# Redesigning a minibinder against a Neisseria glycosyltransferase

The site on this Neisseria glycosyltransferase family 9 protein posed a problem of mixed chemistry. Its largely helical surface carried many arginines and lysines, interspersed with aromatic and aliphatic side chains. A binder had to accommodate flexible, well-hydrated positive charges right beside nonpolar patches.

Target sequence: MTAKTLFKAIKKRLQTLRIRAGKAWLDRAPVPSEKPLAPENIGGILFLRQDGKIGDYIVSSFAFREIKKSAPHIRISVVCTEANRSLFDANPHIDAVHIVQAKSSRSYRETGRSIAGQYDVVIDPTVLVRNRDLVLIRSISAPYNIGFAKENYHIFNRNIADKKQH

Starting 67-residue minibinder: MSEEEIYILGKLDFTIFKKFKLKDGINKKEVEGVLKIAKKMLKKSKDPEMKEAFEEYIVILEIILED

Structure prediction before any mutation:
């Protein structure tokens, strides 16, 4: 085994351990809300789009419009990177855009802390959970975090199964 | 970055995270010691992937200390 191959194997194994350790330390249920999750109790919703996938934007954009139609009082905001912010800058249904630096857990924490307490609902529409995503969501400190097929994570106190979802 | 430095960082990373993954019995004094090591290694590291990994460790450890 070459030194290069050994370093790749060690890095892969450490990444796996780091993901498990981060889950053990960071995966905390949000502070309980006394108010039920209902449109009249929601002032702001934050969508997590820092993953940069365009296909996910198309699905989210439909959701932005439908929320604004049915509950126009709800502020809709997005977390993204500089690489994909242009997808959201011109969208009339998005009230604010918050930027994180790609691959920087410190940037994720700093941005999350800067908007702590500003949102009632955080929606993570992705299927993968990275440690920096947990750092971000904890730092935002919203009472409701909605995940998709993320039953194994306590931080998502509301979870949408993919059984009948489009 | 030398192959030896990468190997040492990886070995330290593996040992530290394995030791501190348990919820019960987290020793904040030991976490502070690990945090100092992680910060030193971040400054010395030249590999972008290792710098990202050490920054992630630093952020997680700081969160644990704030609890």
């Amino acid at each position: 085994m070459t030194a290069k191959t050994l370093f790749k194997a060690i890095k892969k194994r450490l990444q796996t351990l780091r993901i498990r350790a981060g889950k053990a330390w960071l995966d905390r249920a949000p502070v309980p809300s006394e108010k039920p999750l209902a449109p009249e109790n929601i002032g702001g919703i934050l969508f997590l789009r820092q993953d940069g996938k365009i296909g996910d934007y198309i699905v989210s954009s439909f959701a932005f419009r439908e929320i604004k139609k049915s509950a126009p009082h709800i502020r809709i905001s997005v977390v993204c990177t500089e690489a994909n912010r242009s997808l959201f800058d011109a969208n009339p249904h998005i009230d604010a855009v918050h930027i994180v630096q790609a691959k920087s857990s410190r940037s994720y924490r700093e941005t999350g802390r800067s908007i702590a307490g500003q949102y009632d609902v955080v929606i993570d529409p992705t299927v993968l959970v990275r440690n920096r995503d947990l750092v971000l969501i904890r730092s935002i400190s919203a009472p409701y975090n909605i995940g998709f097929a993320k039953e194994n994570y306590h931080i998502f106190n509301r979870n949408i199964a993919d059984k009948k979802q489009h | 970055m030398s192959e030896e430095e990468i190997y040492i960082l990886g070995k330290l990373d593996f040992t530290i995270f394995k030791k501190f993954k348990l919820k019960d019995g987290i020793n904040k004094k030991e976490v502070e010691g690990v945090l100092k090591i992680a910060k030193k290694m971040l400054k010395k590291s030249k590999d972008p992937e290792m710098k990202e990994a050490f920054e992630e460790y630093i952020v997680i450890l700081e969160i644990i200390l704030e609890d």

All structures and binding outcomes described here were computed rather than measured. Each mutant was built on the best design so far, and its substitutions were carried forward only if the prediction improved.

## 1. D13M and D67Q

Binder Asp13, in helix 1, formed a salt bridge with target Arg18, as did the terminal Asp67 with target Arg138. The D13M/D67Q mutant was predicted to bind about as well as the starting design, which was retained. Met13 lay against target Leu17, while Gln67 only grazed target Trp25 and Arg138. New nonpolar contact may have offset the lost charge pairs.

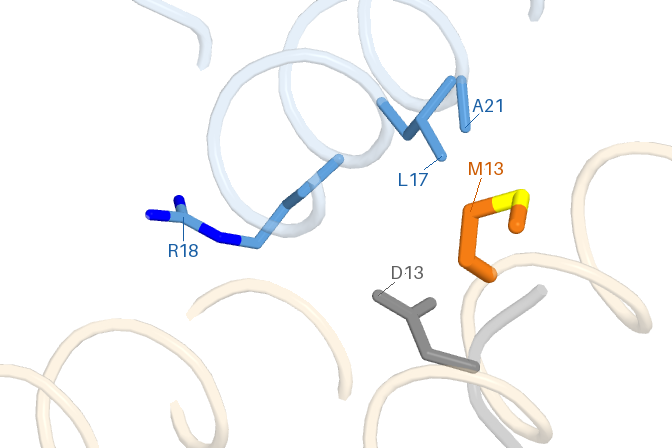
D13M near target Leu17, Arg18 and Ala21, with the old binder laid onto the new pose, the old side chain gray, the new one orange and target residues blue. Dashes in these pictures mark polar contacts in a single prediction; the text goes by what most predictions agree on, which may be fewer bonds.

## 2. F20D and V59D

Binder Phe20, in helix 1, rested on target Trp25, and Val59, in helix 3, sat among target Ser105, Arg106, Arg109 and Val135. F20D with V59D was expected to lower affinity sharply. The mutant could not be placed reliably on the target. Burying carboxylates where nonpolar groups had been was plausibly costly.

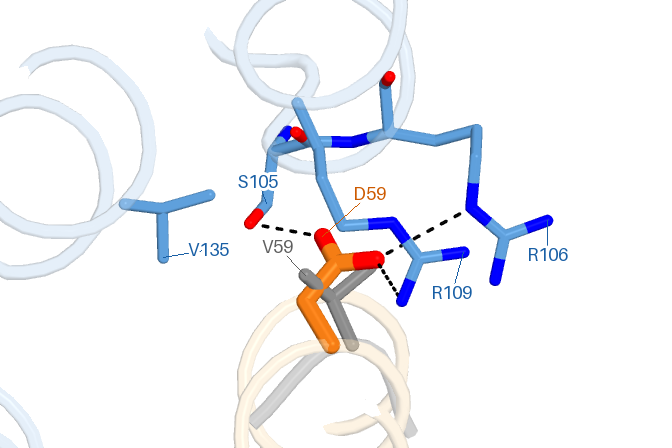
V59D with target Ser105, Arg106, Arg109 and Val135.

## 3. F14L and V59D

Binder Phe14, in helix 1, had no consistent target partner, whereas Val59 occupied the patch beside target Val135. For F14L with V59D, predicted binding went down steeply. Leu14 stayed out of the interface. Asp59 hydrogen-bonded to target Ser105 and the Arg106 backbone and paired with Arg109, but these bonds probably did not repay the cost of stripping water from its charge.

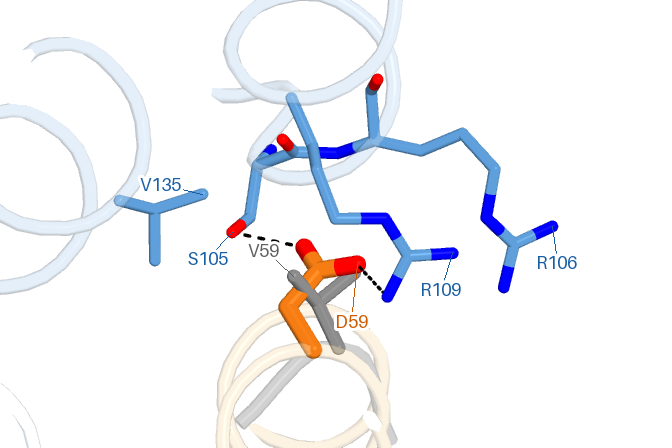
V59D among target Ser105, Arg106, Arg109 and Val135.

## 4. A53G and E56R

In binder helix 3, Ala53 brushed target Arg18, while Glu56 formed a salt bridge with that arginine and a hydrogen bond to target Asn131. A53G with E56R was modelled as a severe impairment. No dependable binding geometry emerged. Arg56 may have repelled target Arg18, and glycine may have loosened the helix.

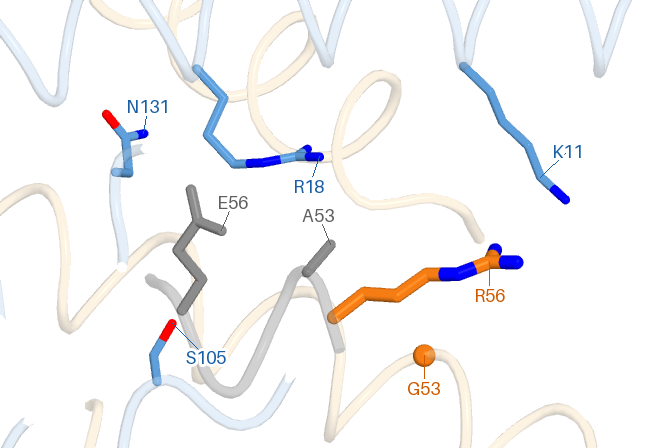
E56R and A53G laid onto the earlier design's pose, near target Lys11, Arg18, Ser105 and Asn131.

## 5. E3L and I60V

Binder Glu3, in helix 1, made no lasting target contact, and Ile60, in helix 3, leaned on target Leu26. Introducing E3L and I60V lowered predicted affinity. Leu3 remained unengaged, Val60 still reached target Leu26, and binder Glu66 gained a salt bridge to target Arg109. These contacts did not explain the decline.

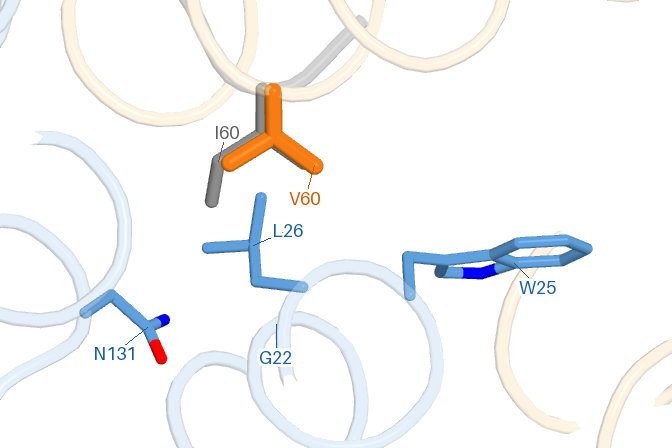
I60V with target Gly22, Trp25, Leu26 and Asn131.

## 6. E3I and E55R

Unlike the unengaged Glu3, binder Glu55 in helix 3 hydrogen-bonded to target Ser104 and the backbone of Ser105 and Arg106. In the E3I/E55R mutant, the binder's computed hold was much weaker. Neither new residue found a steady partner, and binder Glu52 lost target Lys103 and Arg132. Glutamate probably suited the backbone amides at the start of this target helix, whose hydrogen bonds an arginine side chain could not accept.

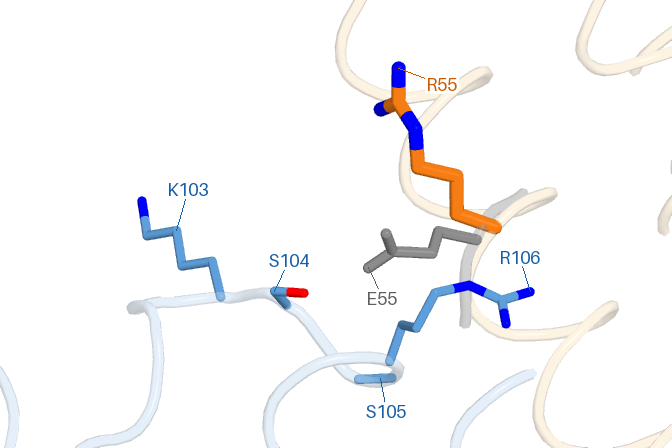
E55R with target Lys103, Ser104, Ser105 and Arg106.

## 7. K21D and V59S

Binder Lys21, in helix 1, skimmed target Ala24 and Trp25, while Val59 contacted target Ser105, Arg106, Arg109 and Val135. The K21D/V59S mutant was predicted to bind worse than the starting design. Asp21 paired with target Arg20. Ser59 kept target Ser105 and Val135 but lost the arginines, suggesting that a small polar residue filled this space poorly.

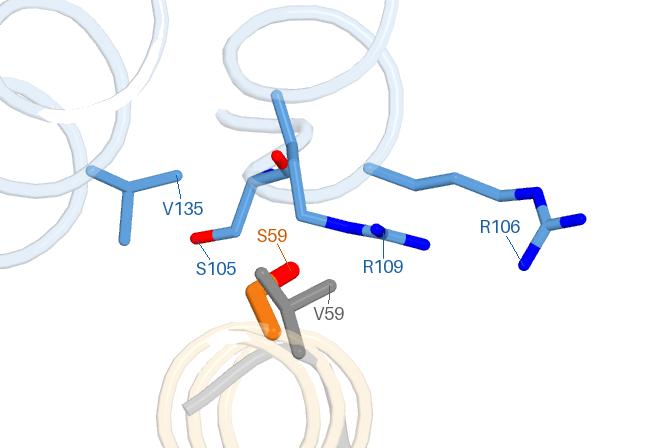
V59S with target Ser105, Arg106, Arg109 and Val135.

## 8. E55I and E62N

Binder Glu55 hydrogen-bonded to the target stretch from Ser104 to Arg106, and Glu62, further along helix 3, paired with target Arg106 and Arg109. E55I with E62N was expected to reduce affinity greatly. The binder's placement became uncertain, perhaps because acids had been removed opposite a strongly basic patch.

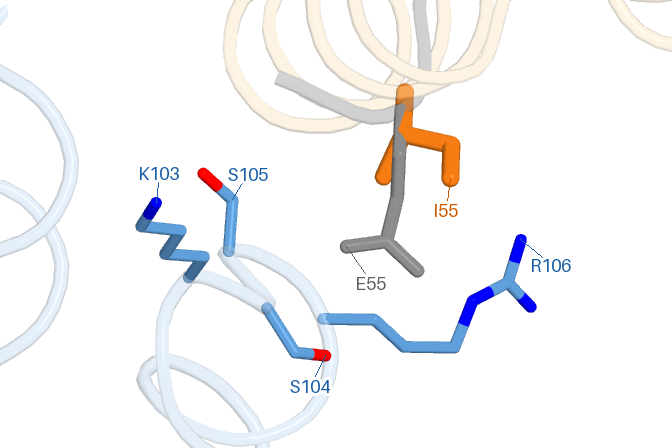
E55I with target Lys103, Ser104, Ser105 and Arg106.

## 9. F17Y and F20K

In binder helix 1, Phe17 touched target Ala21 and Phe20 touched target Trp25. For F17Y with F20K, predicted binding went up, and this mutant became the best design so far.

Tyr17 spread across target Arg20, Ala21 and Ala24, and Lys20 also met that Ala24. Elsewhere, binder Glu66 gained target Arg109, while binder Ile6 lost target Phe7. Tyrosine and lysine both combine a nonpolar body with a polar tip, which may have suited a partly exposed surface, although their contributions were not separated.

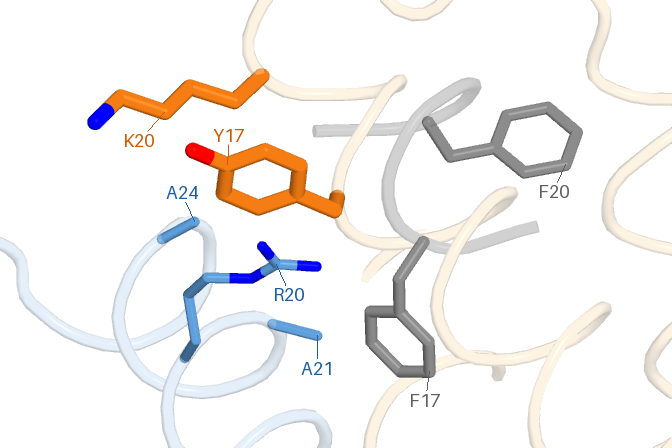
F17Y and F20K near target Arg20, Ala21 and Ala24, with the old binder laid onto the new pose.

## 10. E56D and Y57H

Binder Glu56 engaged target Arg18 and Asn131, and its neighbour Tyr57 lay against the same arginine. E56D with Y57H was modelled as a large impairment relative to the F17Y/F20K design. His57 still touched target Arg18, but Asp56 gave up the glutamate's partners for a hydrogen bond to target Ser105. The shorter acid probably could not span Arg18 and Asn131.

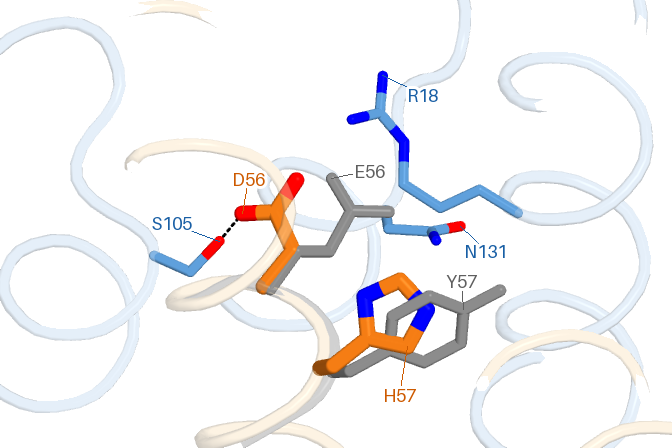
E56D and Y57H with target Arg18, Ser105 and Asn131.

## 11. Y17F and I64R

Binder Tyr17 covered target Arg20, Ala21 and Ala24, and Ile64, in helix 3, met target Trp25. Introducing Y17F and I64R lowered computed affinity. Phe17 made no persistent contact, while Arg64 stayed against the tryptophan. The hydroxyl may have helped position the ring, though extra positive charge near a basic target could also have contributed.

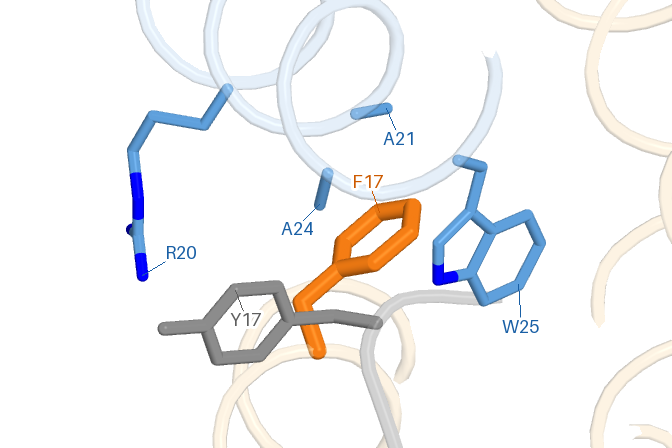
Y17F with target Arg20, Ala21, Ala24 and Trp25.

## 12. E49D and A53K

In binder helix 3, Glu49 formed a salt bridge with target Lys11, and Ala53 sat against target Arg18. In the E49D/A53K mutant, the binder's predicted hold was weaker. Lys53 brought its positive charge close to that arginine, and binder Asp47, Asp49 and Met50 were all disengaged from target Lys11. Repulsion or crowding may have shifted this end of the helix.

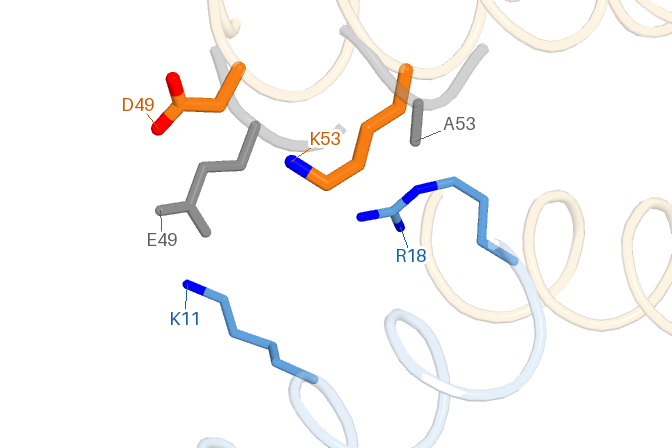
A53K and E49D with target Lys11 and Arg18.

## 13. E56L and E66R

Binder Glu56 linked target Arg18 and Asn131, while Glu66, late in helix 3, paired with target Arg109 and Arg113. The E56L/E66R mutant was predicted to bind far worse. Its position on the target was unresolved. Leucine could not replace the polar bonds, and Arg66 would presumably have faced like charges.

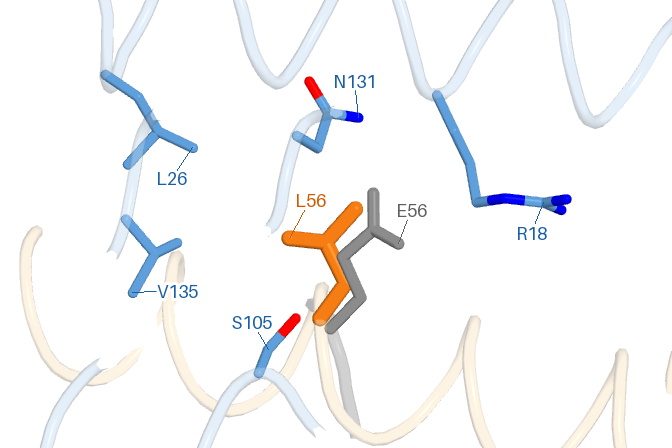
E56L with target Arg18, Leu26, Ser105, Asn131 and Val135.

## 14. M1Y and Y57P

The binder's terminal Met1 nestled against target Phe7, Ile10 and Lys11, and Tyr57 flanked target Arg18. M1Y with Y57P was expected to lower affinity. Tyr1 found no stable partner, although Pro57 still touched the arginine. The lost methionine contacts, helix strain from proline, or both could have been responsible.

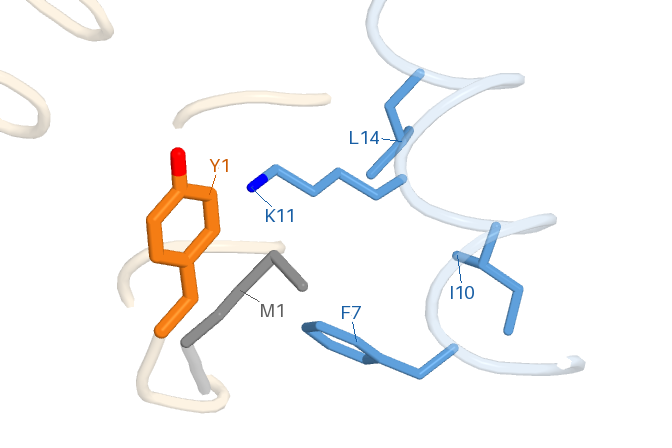
M1Y with target Phe7, Ile10, Lys11 and Leu14.

## 15. E56Y and E66P

Binder Glu56 was paired with target Arg18, and Glu66 with target Arg109 and Arg113. For E56Y with E66P, predicted binding fell sharply. No trustworthy arrangement of the complex was obtained. Losing these acids was a likely cause, possibly compounded by tyrosine's bulk and proline's disruption of the helix.

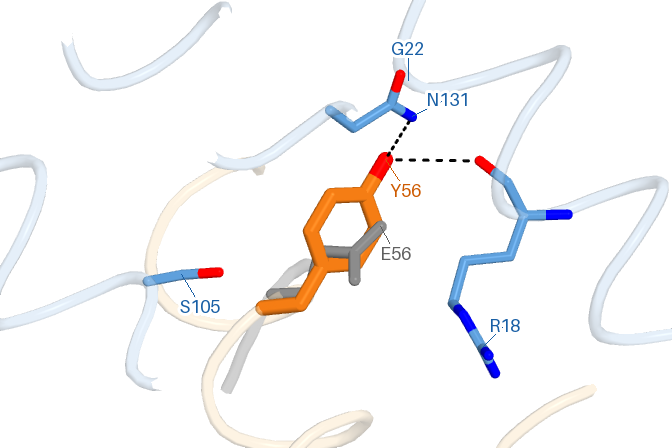
E56Y with target Arg18, Gly22, Ser105 and Asn131.

## 16. M1Q and V59D

Binder Met1 contacted target Phe7, Ile10 and Lys11, while Val59 filled the space by target Ser105 and Val135. M1Q with V59D was computed to be a major impairment. The binding mode was too uncertain to assign contacts. V59D had now fared badly with three different companions, strengthening the inference that aspartate was poorly tolerated there.

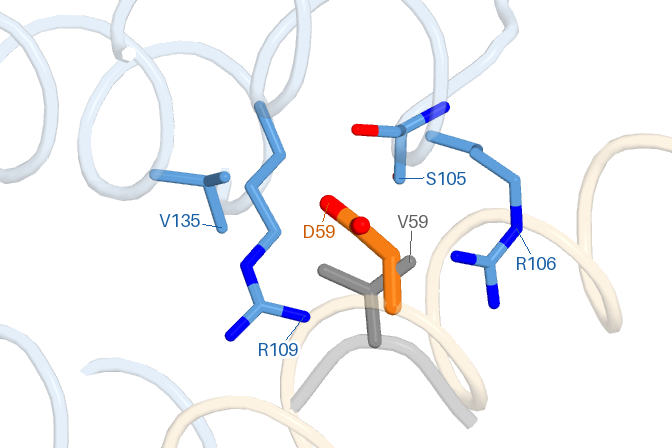
V59D laid onto the earlier design's pose, near target Ser105, Arg106, Arg109 and Val135.

## 17. D13I and E56N

In the best design so far, binder Asp13 touched target Leu17 and paired with target Arg20, while Glu56 held target Arg18 and Asn131. Introducing D13I and E56N greatly lowered predicted affinity. The mutant had no well-defined placement. Each substitution removed a charge used in a salt bridge, so either may have mattered.

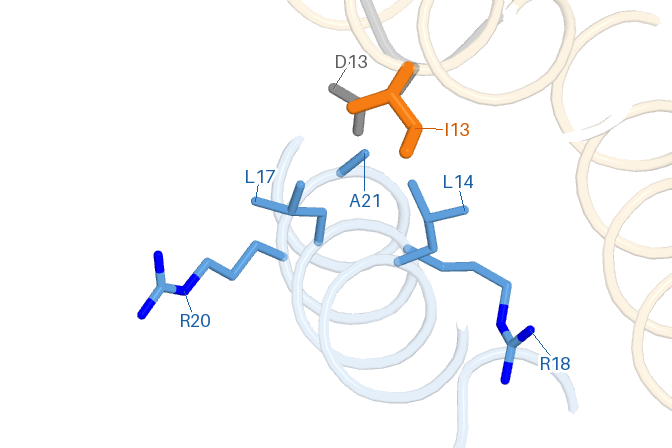
D13I with target Leu14, Leu17, Arg18, Arg20 and Ala21.

## 18. E49D and M50L

Early in binder helix 3, Glu49 paired with target Lys11 and Met50 lay against it. In the E49D/M50L mutant, the binder's modelled hold was stronger, making this the best design so far.

Asp49 kept the salt bridge and also pressed against the lysine, which Leu50 only brushed. The shorter acid may have allowed a snugger fit, but the contacts changed too little to settle this. Since E49D had lost that bridge alongside A53K, any benefit seemed to depend on its neighbours.

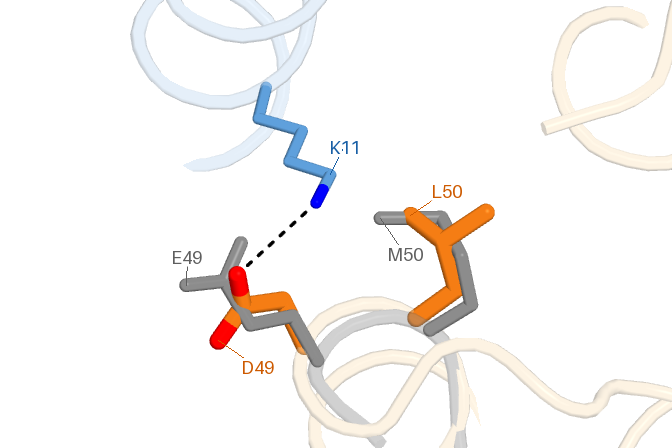
E49D and M50L with target Lys11.

## 19. D13M and E56D

Binder Asp13 still contacted target Leu17 and Arg20, and Glu56 still joined target Arg18 and Asn131. The D13M/E56D mutant was predicted to bind far worse than the best design so far. Met13 made only glancing contact with target Leu17 and Ala21. Asp56 retained the salt bridge to target Arg18 this time, but again traded Asn131 for Ser105. This suggested that reach mattered as well as charge, though the loss of Asp13's salt bridge may have contributed.

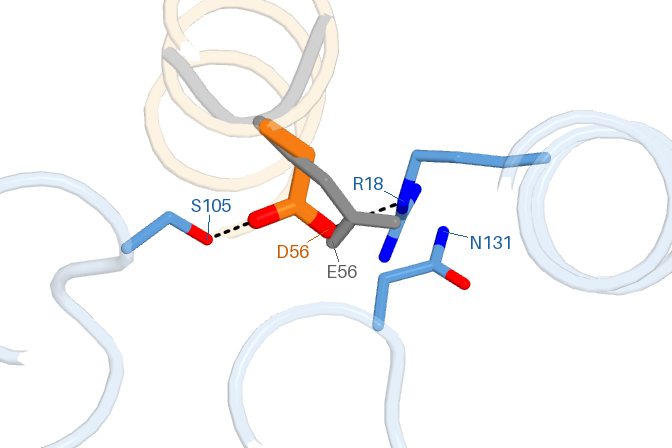
E56D with target Arg18, Ser105 and Asn131.

## The final design

The best design overall was mutant 18, which carried F17Y, F20K, E49D and M50L. It was predicted to bind far better than the starting design, and its interface was modelled with confidence.

Final sequence: MSEEEIYILGKLDFTIYKKKKLKDGINKKEVEGVLKIAKKMLKKSKDPDLKEAFEEYIVILEIILED

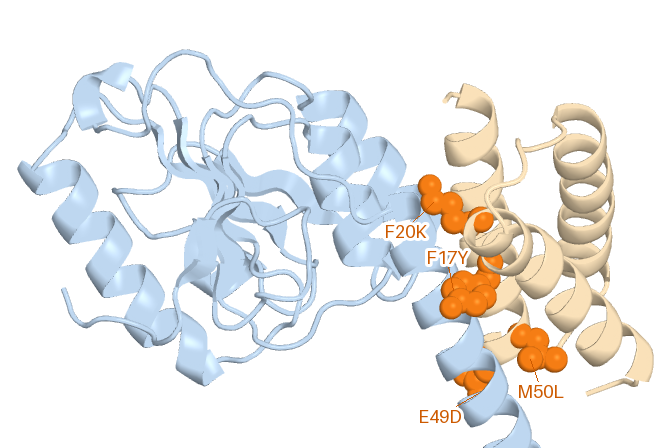
The final complex, with the target pale blue, the binder pale orange and the side chains that differ from the start as orange spheres.

## What this target wants from a binder

The predictions favored an acidic helix 3 with nonpolar residues set between the charges. Because substitutions came in pairs, preferences at single positions remained inferences. The best supported were binder Glu56, long enough to join target Arg18 and Asn131, and a compact nonpolar Val59 beside target Val135. Binder Glu55, accepting hydrogen bonds around target Ser104 and Ser105, came next. Every mutant that replaced one of these fared worse.

Around that core, the favored design used Asp47 and Asp49 against target Lys11, Glu52 against target Arg132, and Glu62 and Glu66 against the target's Arg106, Arg109 and Arg113 cluster. Binder isoleucines 60, 63 and 64 covered target Trp25 and Leu26, and Met1 covered target Phe7 and Ile10. The predictions preferred binder Tyr17 with Lys20 near target Ala24, and binder Asp49 with Leu50 near target Lys11.

They disfavored mutants that shortened or neutralized binder Glu56, made position 59 polar, placed positive charge on the contact face of helix 3, or put proline or glycine into that helix. A new salt bridge was not enough to improve predicted binding when it replaced a well-fitted nonpolar side chain.